User: The target is a bacterial protein containing a prokaryotic-type class I peptide chain release factor domain, and the binder is a 64-residue minibinder.

Target: MTGTAPGAYPFLALADQVFLKQCILDVYTASGPGGQKRNRTYSAVRLTHRPTGLSACAEESRSQHENRERALRRLKIILALRLRALPEHDWNLPEELLPYFQPAVIRMNPKNEHYPLFCAAMLDLLFRQRGSLSTTARVLGISTAQCGPLFVISKELMAAANAIRAQFGLKPIKH

Starting design: MARPIFGSEMPRDWLVWWAREIKRDLERNGASPEQRAEDERAVLKFARAFGTPEEREAVRRIFR

Predicted complex (target, then binder):
């Protein structure tokens, strides 16, 4: 039975502390210069999302807390880019994203707290529309010319959008 | 670009595992009734979205 198969949104909508309970946390010694003196500090973090098997790491900080926050954000972005809702699943714009579609032009950036959710929602819609920018724009209530730029705000999002379009025989989004 | 993952491709045992981890954590930490209700609601929402009827019942049983 293929009842409903939502994409990443249900996971991304969880409070961080609840989401982390779906994850296995590994702490380890960072490799590389700077922090590899004789004192082994267990500050590097790997989070593995058990439902999907996807994982993310962060080693940049000497603070385990900071690395956990970095890994958490990276994991959410990975989920948004990789976990896709089936086309039969109803699509609705998450209310957290309404300000970016009202009143008109959308201004999202990769550092925004809602960026993972934005990626998930936009890619699920694009996939549902078989890669078509024109029908995607229609659902969003914007012009086709306004729609393409939504998918090129980051290298990762653009690559994921173009992978979807390639699946349906379409050319990459121009930018 | 690795291919997308669909919900039907996820392992079948993670819902019940997650419910048990949540229950253990709530009991270990002496969670307030509000915290318990919020966490249980989140797990039940996932059971509706991803679970079989059997998994939904198992999750309900865990939280009784």
């Amino acid at each position: 039975m293929t009842g409903t198969a939502p994409g990443a949104y249900p996971f991304l909508a969880l409070a961080d502390q609840v989401f982390l309970k779906q994850c296995i946390l590994d702490v380890y010694t960072a490799s590389g210069p700077g922090g590899q003196k004789r004192n082994r500090t267990y500050s590097a973090v790997r989070l593995t999302h058990r439902p999907t098997g996807l994982s993310a790491c962060a080693e940049e900080s000497r603070s385990q807390h900071e690395n956990r926050e970095r890994a958490l954000r990276r994991l959410k972005i990975i989920l948004a880019l990789r976990l896709r809702a089936l086309p039969e699943h109803d699509w609705n714009l998450p209310e957290e994203l309404l300000p970016y579609f009202q009143p008109a032009v959308i201004r999202m950036n990769p550092k925004n707290e809602h960026y993972p959710l934005f990626c998930a929602a936009m890619l699920d819609l694009l996939f549902r529309q078989r890669g078509s920018l024109s029908t995607t724009a229609r659902v969003l209530g914007i012009s086709t010319a306004q729609c393409g730029p939504l998918f090129v705000i980051s290298k990762e999002l653009m690559a994921a959008a173009n992978a979807i379009r390639a699946q349906f025989g379409l050319k990459p989004i121009k930018h | 670009m690795a291919r997308p993952i669909f919900g039907s491709e996820m392992p079948r045992d993670w819902l019940v595992w997650w419910a048990r981890e949540i229950k253990r954590d709530l009991e270990r930490n002496g969670a307030s009734p509000e915290q318990r209700a919020e966490d249980e609601r989140a797990v039940l929402k996932f059971a509706r979205a991803f679970g079989t009827p059997e998994e939904r019942e198992a999750v309900r049983r865990i939280f009784r």

How does this design sit on the target?

Reply: All structures and binding outcomes here come from computational prediction, not measurement. The binder's opening loop runs along target R82 to R84, held by backbone hydrogen bonds and the side chains of I5 and F6. Its first helix lays W14, W17 and W18 against the target, and its second contributes F46 and F50. Binder D25 and D39 form salt bridges with target K21, and binder D13 with target R50. This is our first reference, and any design that improves on the reference replaces it.

User: What does F50S do?

Reply: It is predicted to weaken binding greatly. Binder F50 covers target P6, P10 and F11, and with serine the complex has no reliable arrangement. A small polar group probably cannot cover that nonpolar patch.

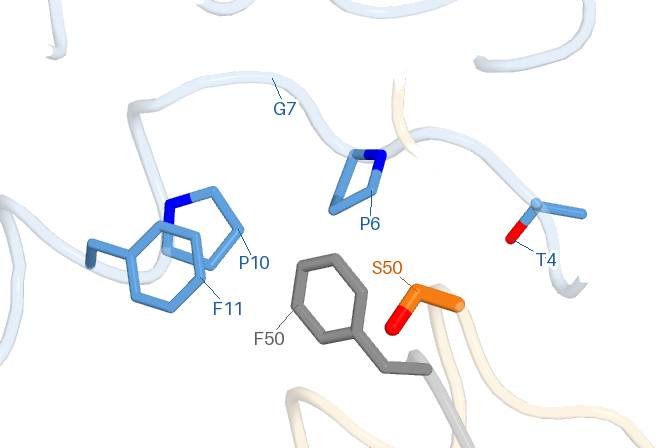
F50S near target P6, P10 and F11, with the old side chain gray, the new one orange and target residues blue. Here and below, any dashes link polar atoms that lie close in one sampled model; the text goes by what most predictions agree on, which may be fewer bonds.

User: And M1I/M10R?

Reply: Predicted affinity falls sharply. In the reference's loop, M1 touches target A163, and M10 meets target F11, P51 and T52. The new design cannot be placed with confidence. Arginine's charge may suit that largely nonpolar site poorly, but M1I could contribute.

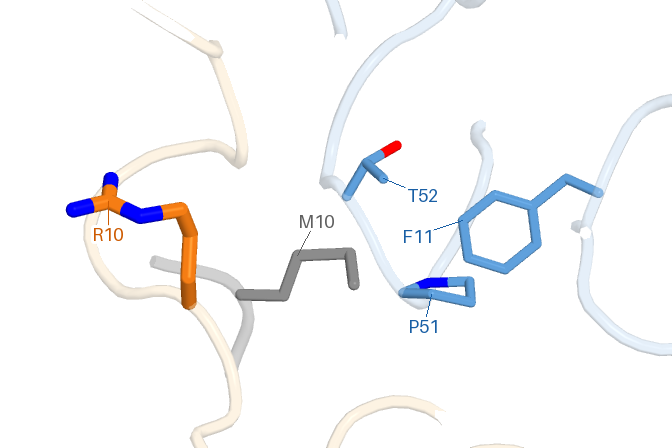
M10R beside target F11, P51 and T52.

User: What about M10L?

Reply: Predicted affinity rises sharply, making this the reference. Leucine keeps target P51 and T52 but leaves F11. Binder W18 gains a hydrogen bond to the backbone of target V18, binder I22 reaches that same valine, and binder D39 bonds to target Q17. Losses include the salt bridge to target R50. Less flexible than methionine, leucine may help the helices settle differently.

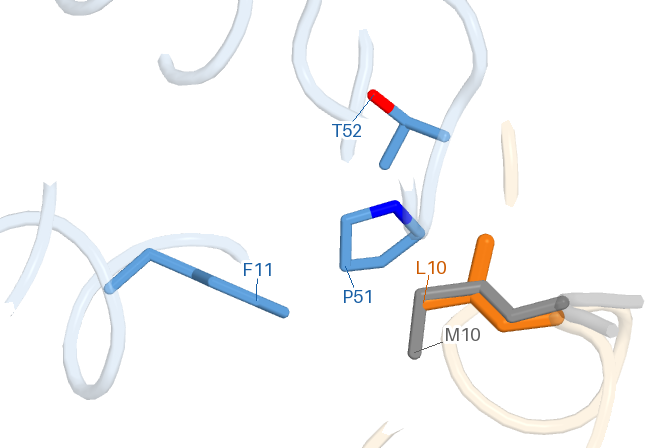
M10L beside target F11, P51 and T52.

User: How does A2P/G7P/P11K fare?

Reply: It is computed to be favorable and becomes the reference. All three loop positions previously only grazed the target. Now P2 rests on target R82, P7 on target A5, and K11 on target P51 and T52. Unlike proline, lysine has a backbone NH, which may explain its new backbone hydrogen bond to P51. The new prolines may stiffen the loop, though no substitution can be credited alone.

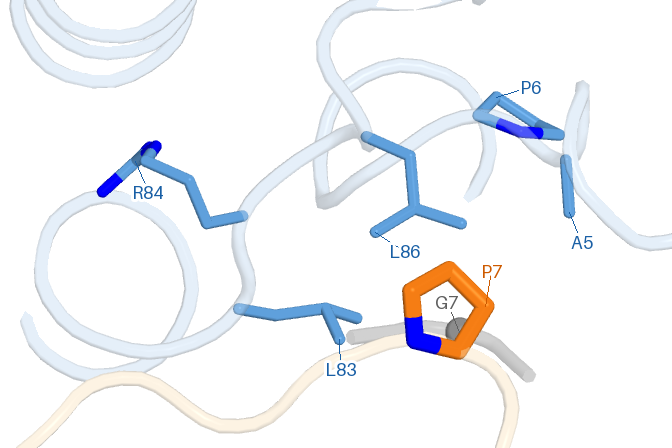
G7P with target A5, P6, L83 and R84.

User: What happens with R3P/P4I/F50L?

Reply: Predicted affinity falls. Binder P3 retains the backbone bond to target R82, and I4 gains contact with target R84 and F127. However, L50 loses target P10, and binder K11 loses target T52. These losses may outweigh the gain.

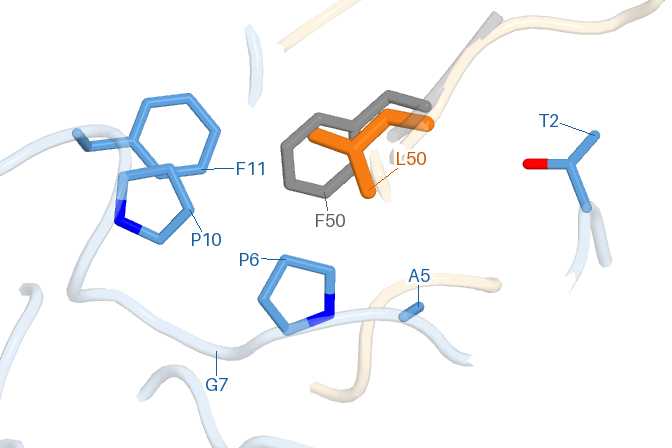
F50L with target P6, P10 and F11.

User: And I5T/F6V/I22L?

Reply: This is computed to be strongly unfavorable, with no dependable placement. In the reference, I5 lies against target L54 and L83, F6 against target R84, L86 and F127, and I22 against target V18 and K21. A more polar residue at 5 and a smaller one at 6 plausibly loosen the loop, although I22L may also matter.

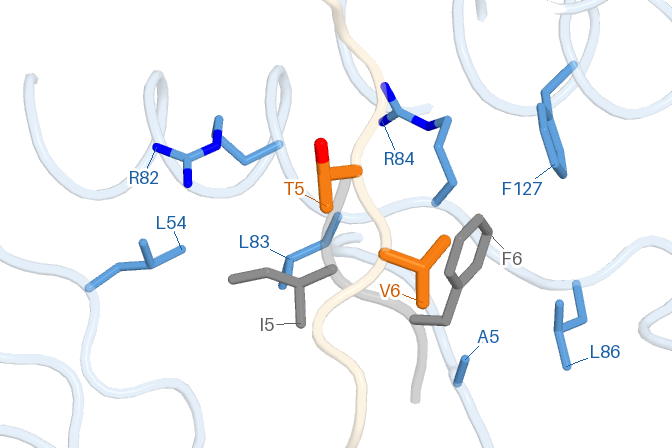
I5T and F6V with target L54, L83, R84, L86 and F127.

User: What does F46V/F50L give?

Reply: Predicted affinity is essentially unchanged, so the reference stays. Binder V46 keeps target P10 and L14 but loses F11, while L50 loses target P6. Binder L10 now reaches target F11, and binder D39 reaches target V18, perhaps compensating for the smaller side chains.

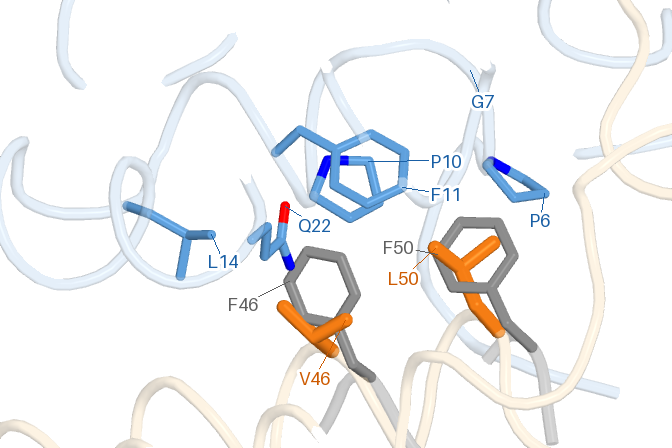
F46V/F50L with target P6, P10, F11 and L14.

User: How about P2N/F6Y/D39M?

Reply: It is predicted to weaken binding. Y6 keeps the ring's contacts and adds a hydrogen bond to target Q167, but N2 only brushes target R82. M39 settles against target V18 while binder W18 loses its hydrogen bond there and I22 its contact, so methionine may be crowding them.

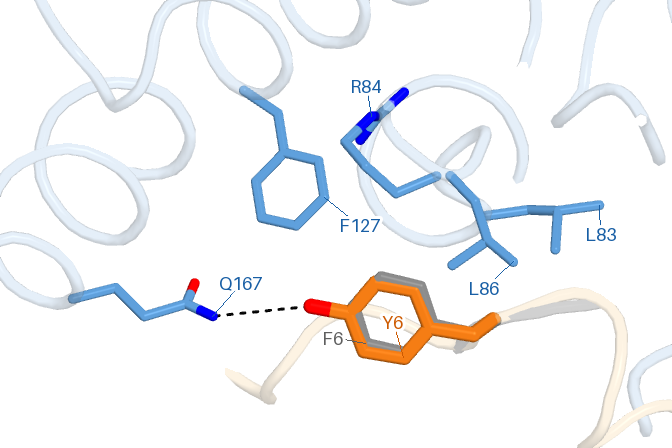
F6Y with target R84, L86, F127 and Q167.

User: And L26N/F46V?

Reply: This pair is predicted to strengthen binding and becomes the reference. Position 26, in the first helix, has no lasting target contact before or after, and V46 again gives up target F11. Binder D39 gains target V18, binder A49 gains target P10, and binder R28 no longer sits near the like-charged target K21. Most of this also occurs with F46V/F50L, so the contacts do not fully explain the improvement.

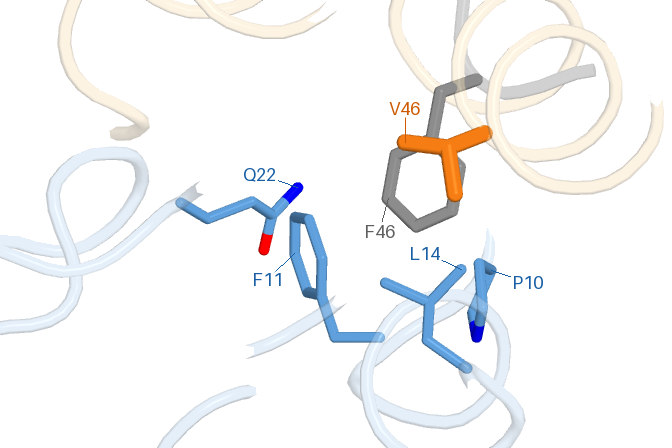
F46V with target P10, F11 and L14.

User: What does F6Y do alone?

Reply: Predicted affinity holds about level, and the reference keeps F6. Either ring lies against target R84, L86 and F127, suggesting that the hydroxyl is tolerated but adds little.

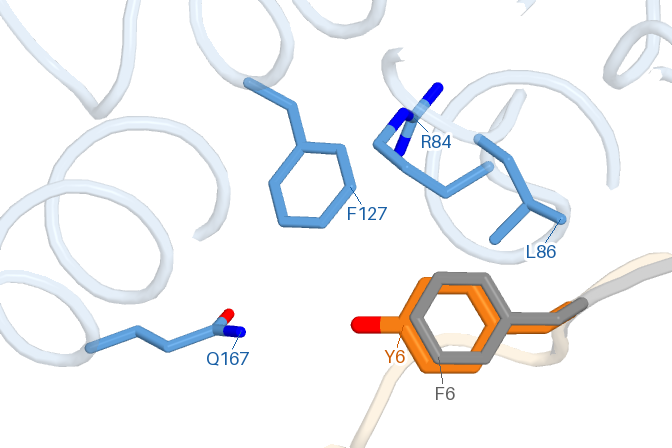
F6Y with target R84, L86 and F127.

User: What about P7S/K11Y?

Reply: The pair is computed to be highly unfavorable. The binder shifts, S7 only skims target A5, and Y11 loses lysine's contacts with target P51 and T52, including the backbone bond. Binder L10 also leaves target L83. Added flexibility, a bulky ring or both may reshape the loop.

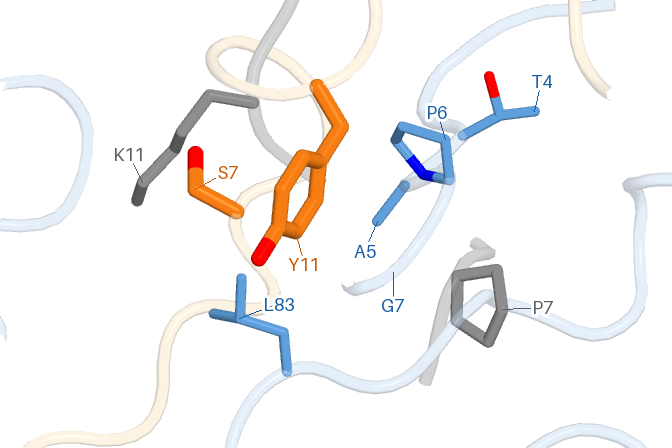
P7S/K11Y near target T4, A5 and L83, with the old binder overlaid on the new pose.

User: And F6L/E55D?

Reply: Predicted affinity falls steeply. Where F6 sits against target R84, L86 and F127, leucine merely grazes L83 and R84, and binder L10 and K11 lose contacts too. Position 55, in the third helix, makes no consistent target contact either way, so the missing ring is the likelier cause.

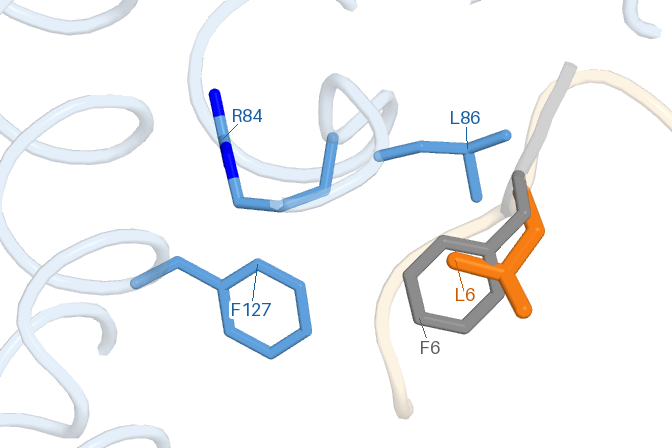
F6L with target R84, L86 and F127.

User: How does V43E fare?

Reply: It is predicted to weaken binding severely. V43, in the second helix, has no persistent target contact, yet glutamate leaves the binder without a reliable placement. Contacts do not explain this, but the charge may disturb the binder's own packing.

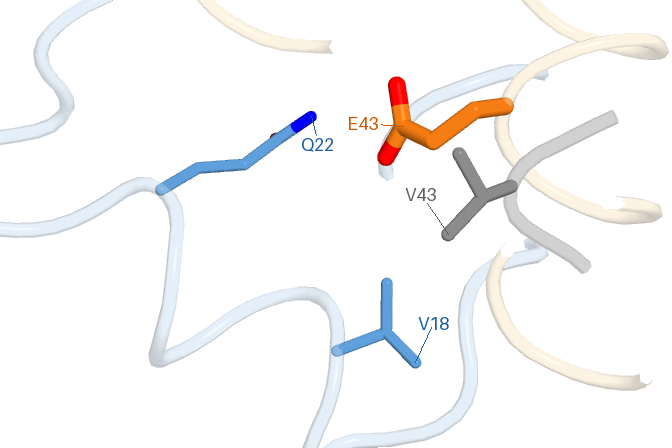
V43E with target V18 and Q22.

User: What comes of R3E/W18Y/D39W?

Reply: It is computed to be unfavorable. E3 and Y18 preserve the hydrogen bonds to target R82 and V18, and W39 lies against target Q17 and V18. But Y18 lacks tryptophan's nonpolar contact with target L14 and V18, and binder V46 loses target P10. That reduced coverage may be the cost.

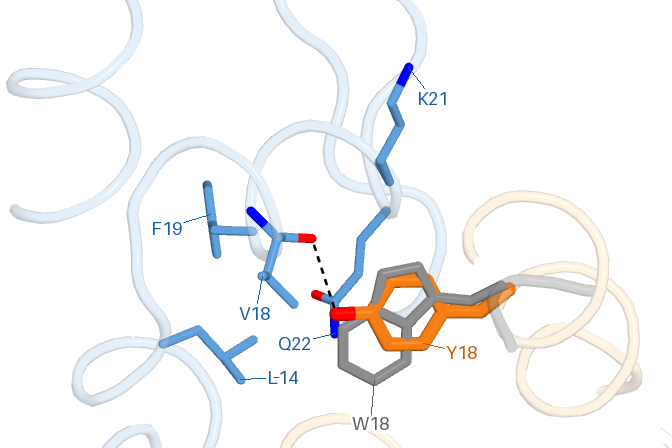
W18Y with target L14, V18, K21 and Q22.

User: And M1I/P2G/P7W?

Reply: Predicted affinity falls a long way. Whereas P7 touches target A5, W7 also spreads over target P6, P10, F11 and L83 and hydrogen-bonds to the target backbone. I1 trades target A163 for L81 and R82, and G2 makes a backbone bond to R82. Yet binder L10, K11 and V46 lose contacts. Tryptophan may displace its neighbors, or glycine may slacken the loop.

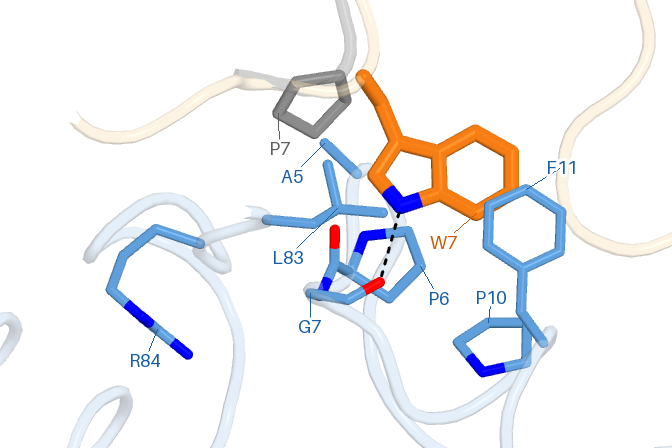
P7W with target A5, P6, P10, F11 and L83.

User: What does I5V/A42S/A49L do?

Reply: It is computed to be very unfavorable, and no trustworthy complex emerges. In the reference, I5 meets target L54 and L83, A42 grazes target L14, and A49 fits against target P6 and P10. Valine may underfill its site, serine adds polarity and leucine may crowd, but their effects cannot be separated.

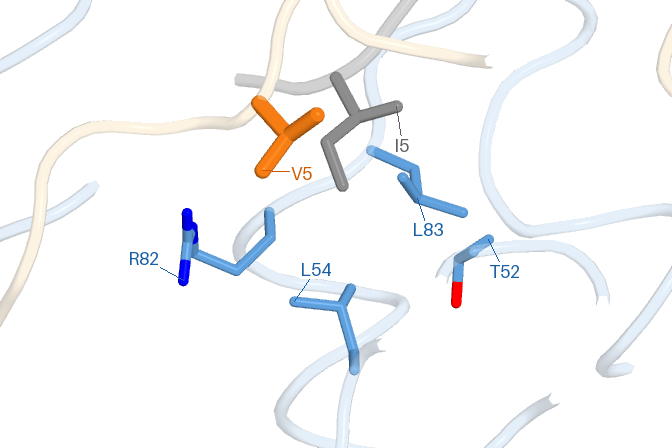
I5V with target L54, R82 and L83.

User: Which design is best overall?

Reply: The best carries A2P/G7P/M10L/P11K/L26N/F46V. Its interface is confidently modelled, and it is predicted to bind much more strongly than the start.

Final design: MPRPIFPSELKRDWLVWWAREIKRDNERNGASPEQRAEDERAVLKVARAFGTPEEREAVRRIFR

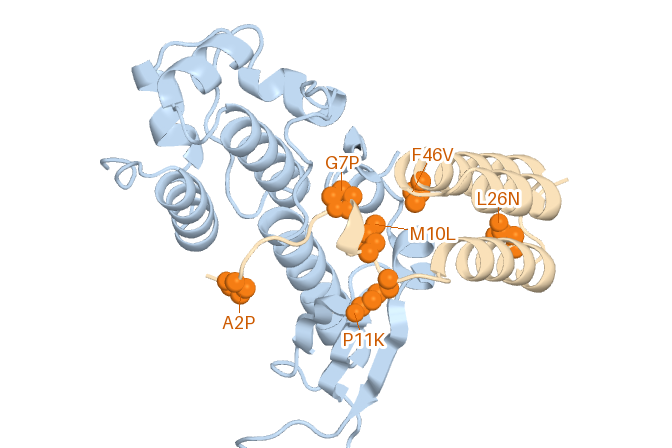
The final complex, with the target pale blue, the binder pale orange and side chains that differ from the start as orange spheres.

User: What does this target want from a binder?

Reply: The predictions favor a loop that makes backbone hydrogen bonds to target R82, R84 and P51. On that loop they favor isoleucine at 5 against target L54 and L83, and phenylalanine or tyrosine at 6 against target R84, L86 and F127. Leucine at 10 is the clearest single gain, while P2, P7 and K11 are supported as a group.

On the helices, the favored design keeps W14, W17 and W18 for broad coverage, D25 paired with target K21, and nonpolar residues at 46 and 50 over target P10, F11 and L14, with valine sufficient at 46. The predictions argue against serine at 50 and glutamate at 43. Less certainly, because these come with other substitutions, they disfavor smaller side chains at 5, 6 or 18, arginine at 10, and added bulk at 7, 11 or 49.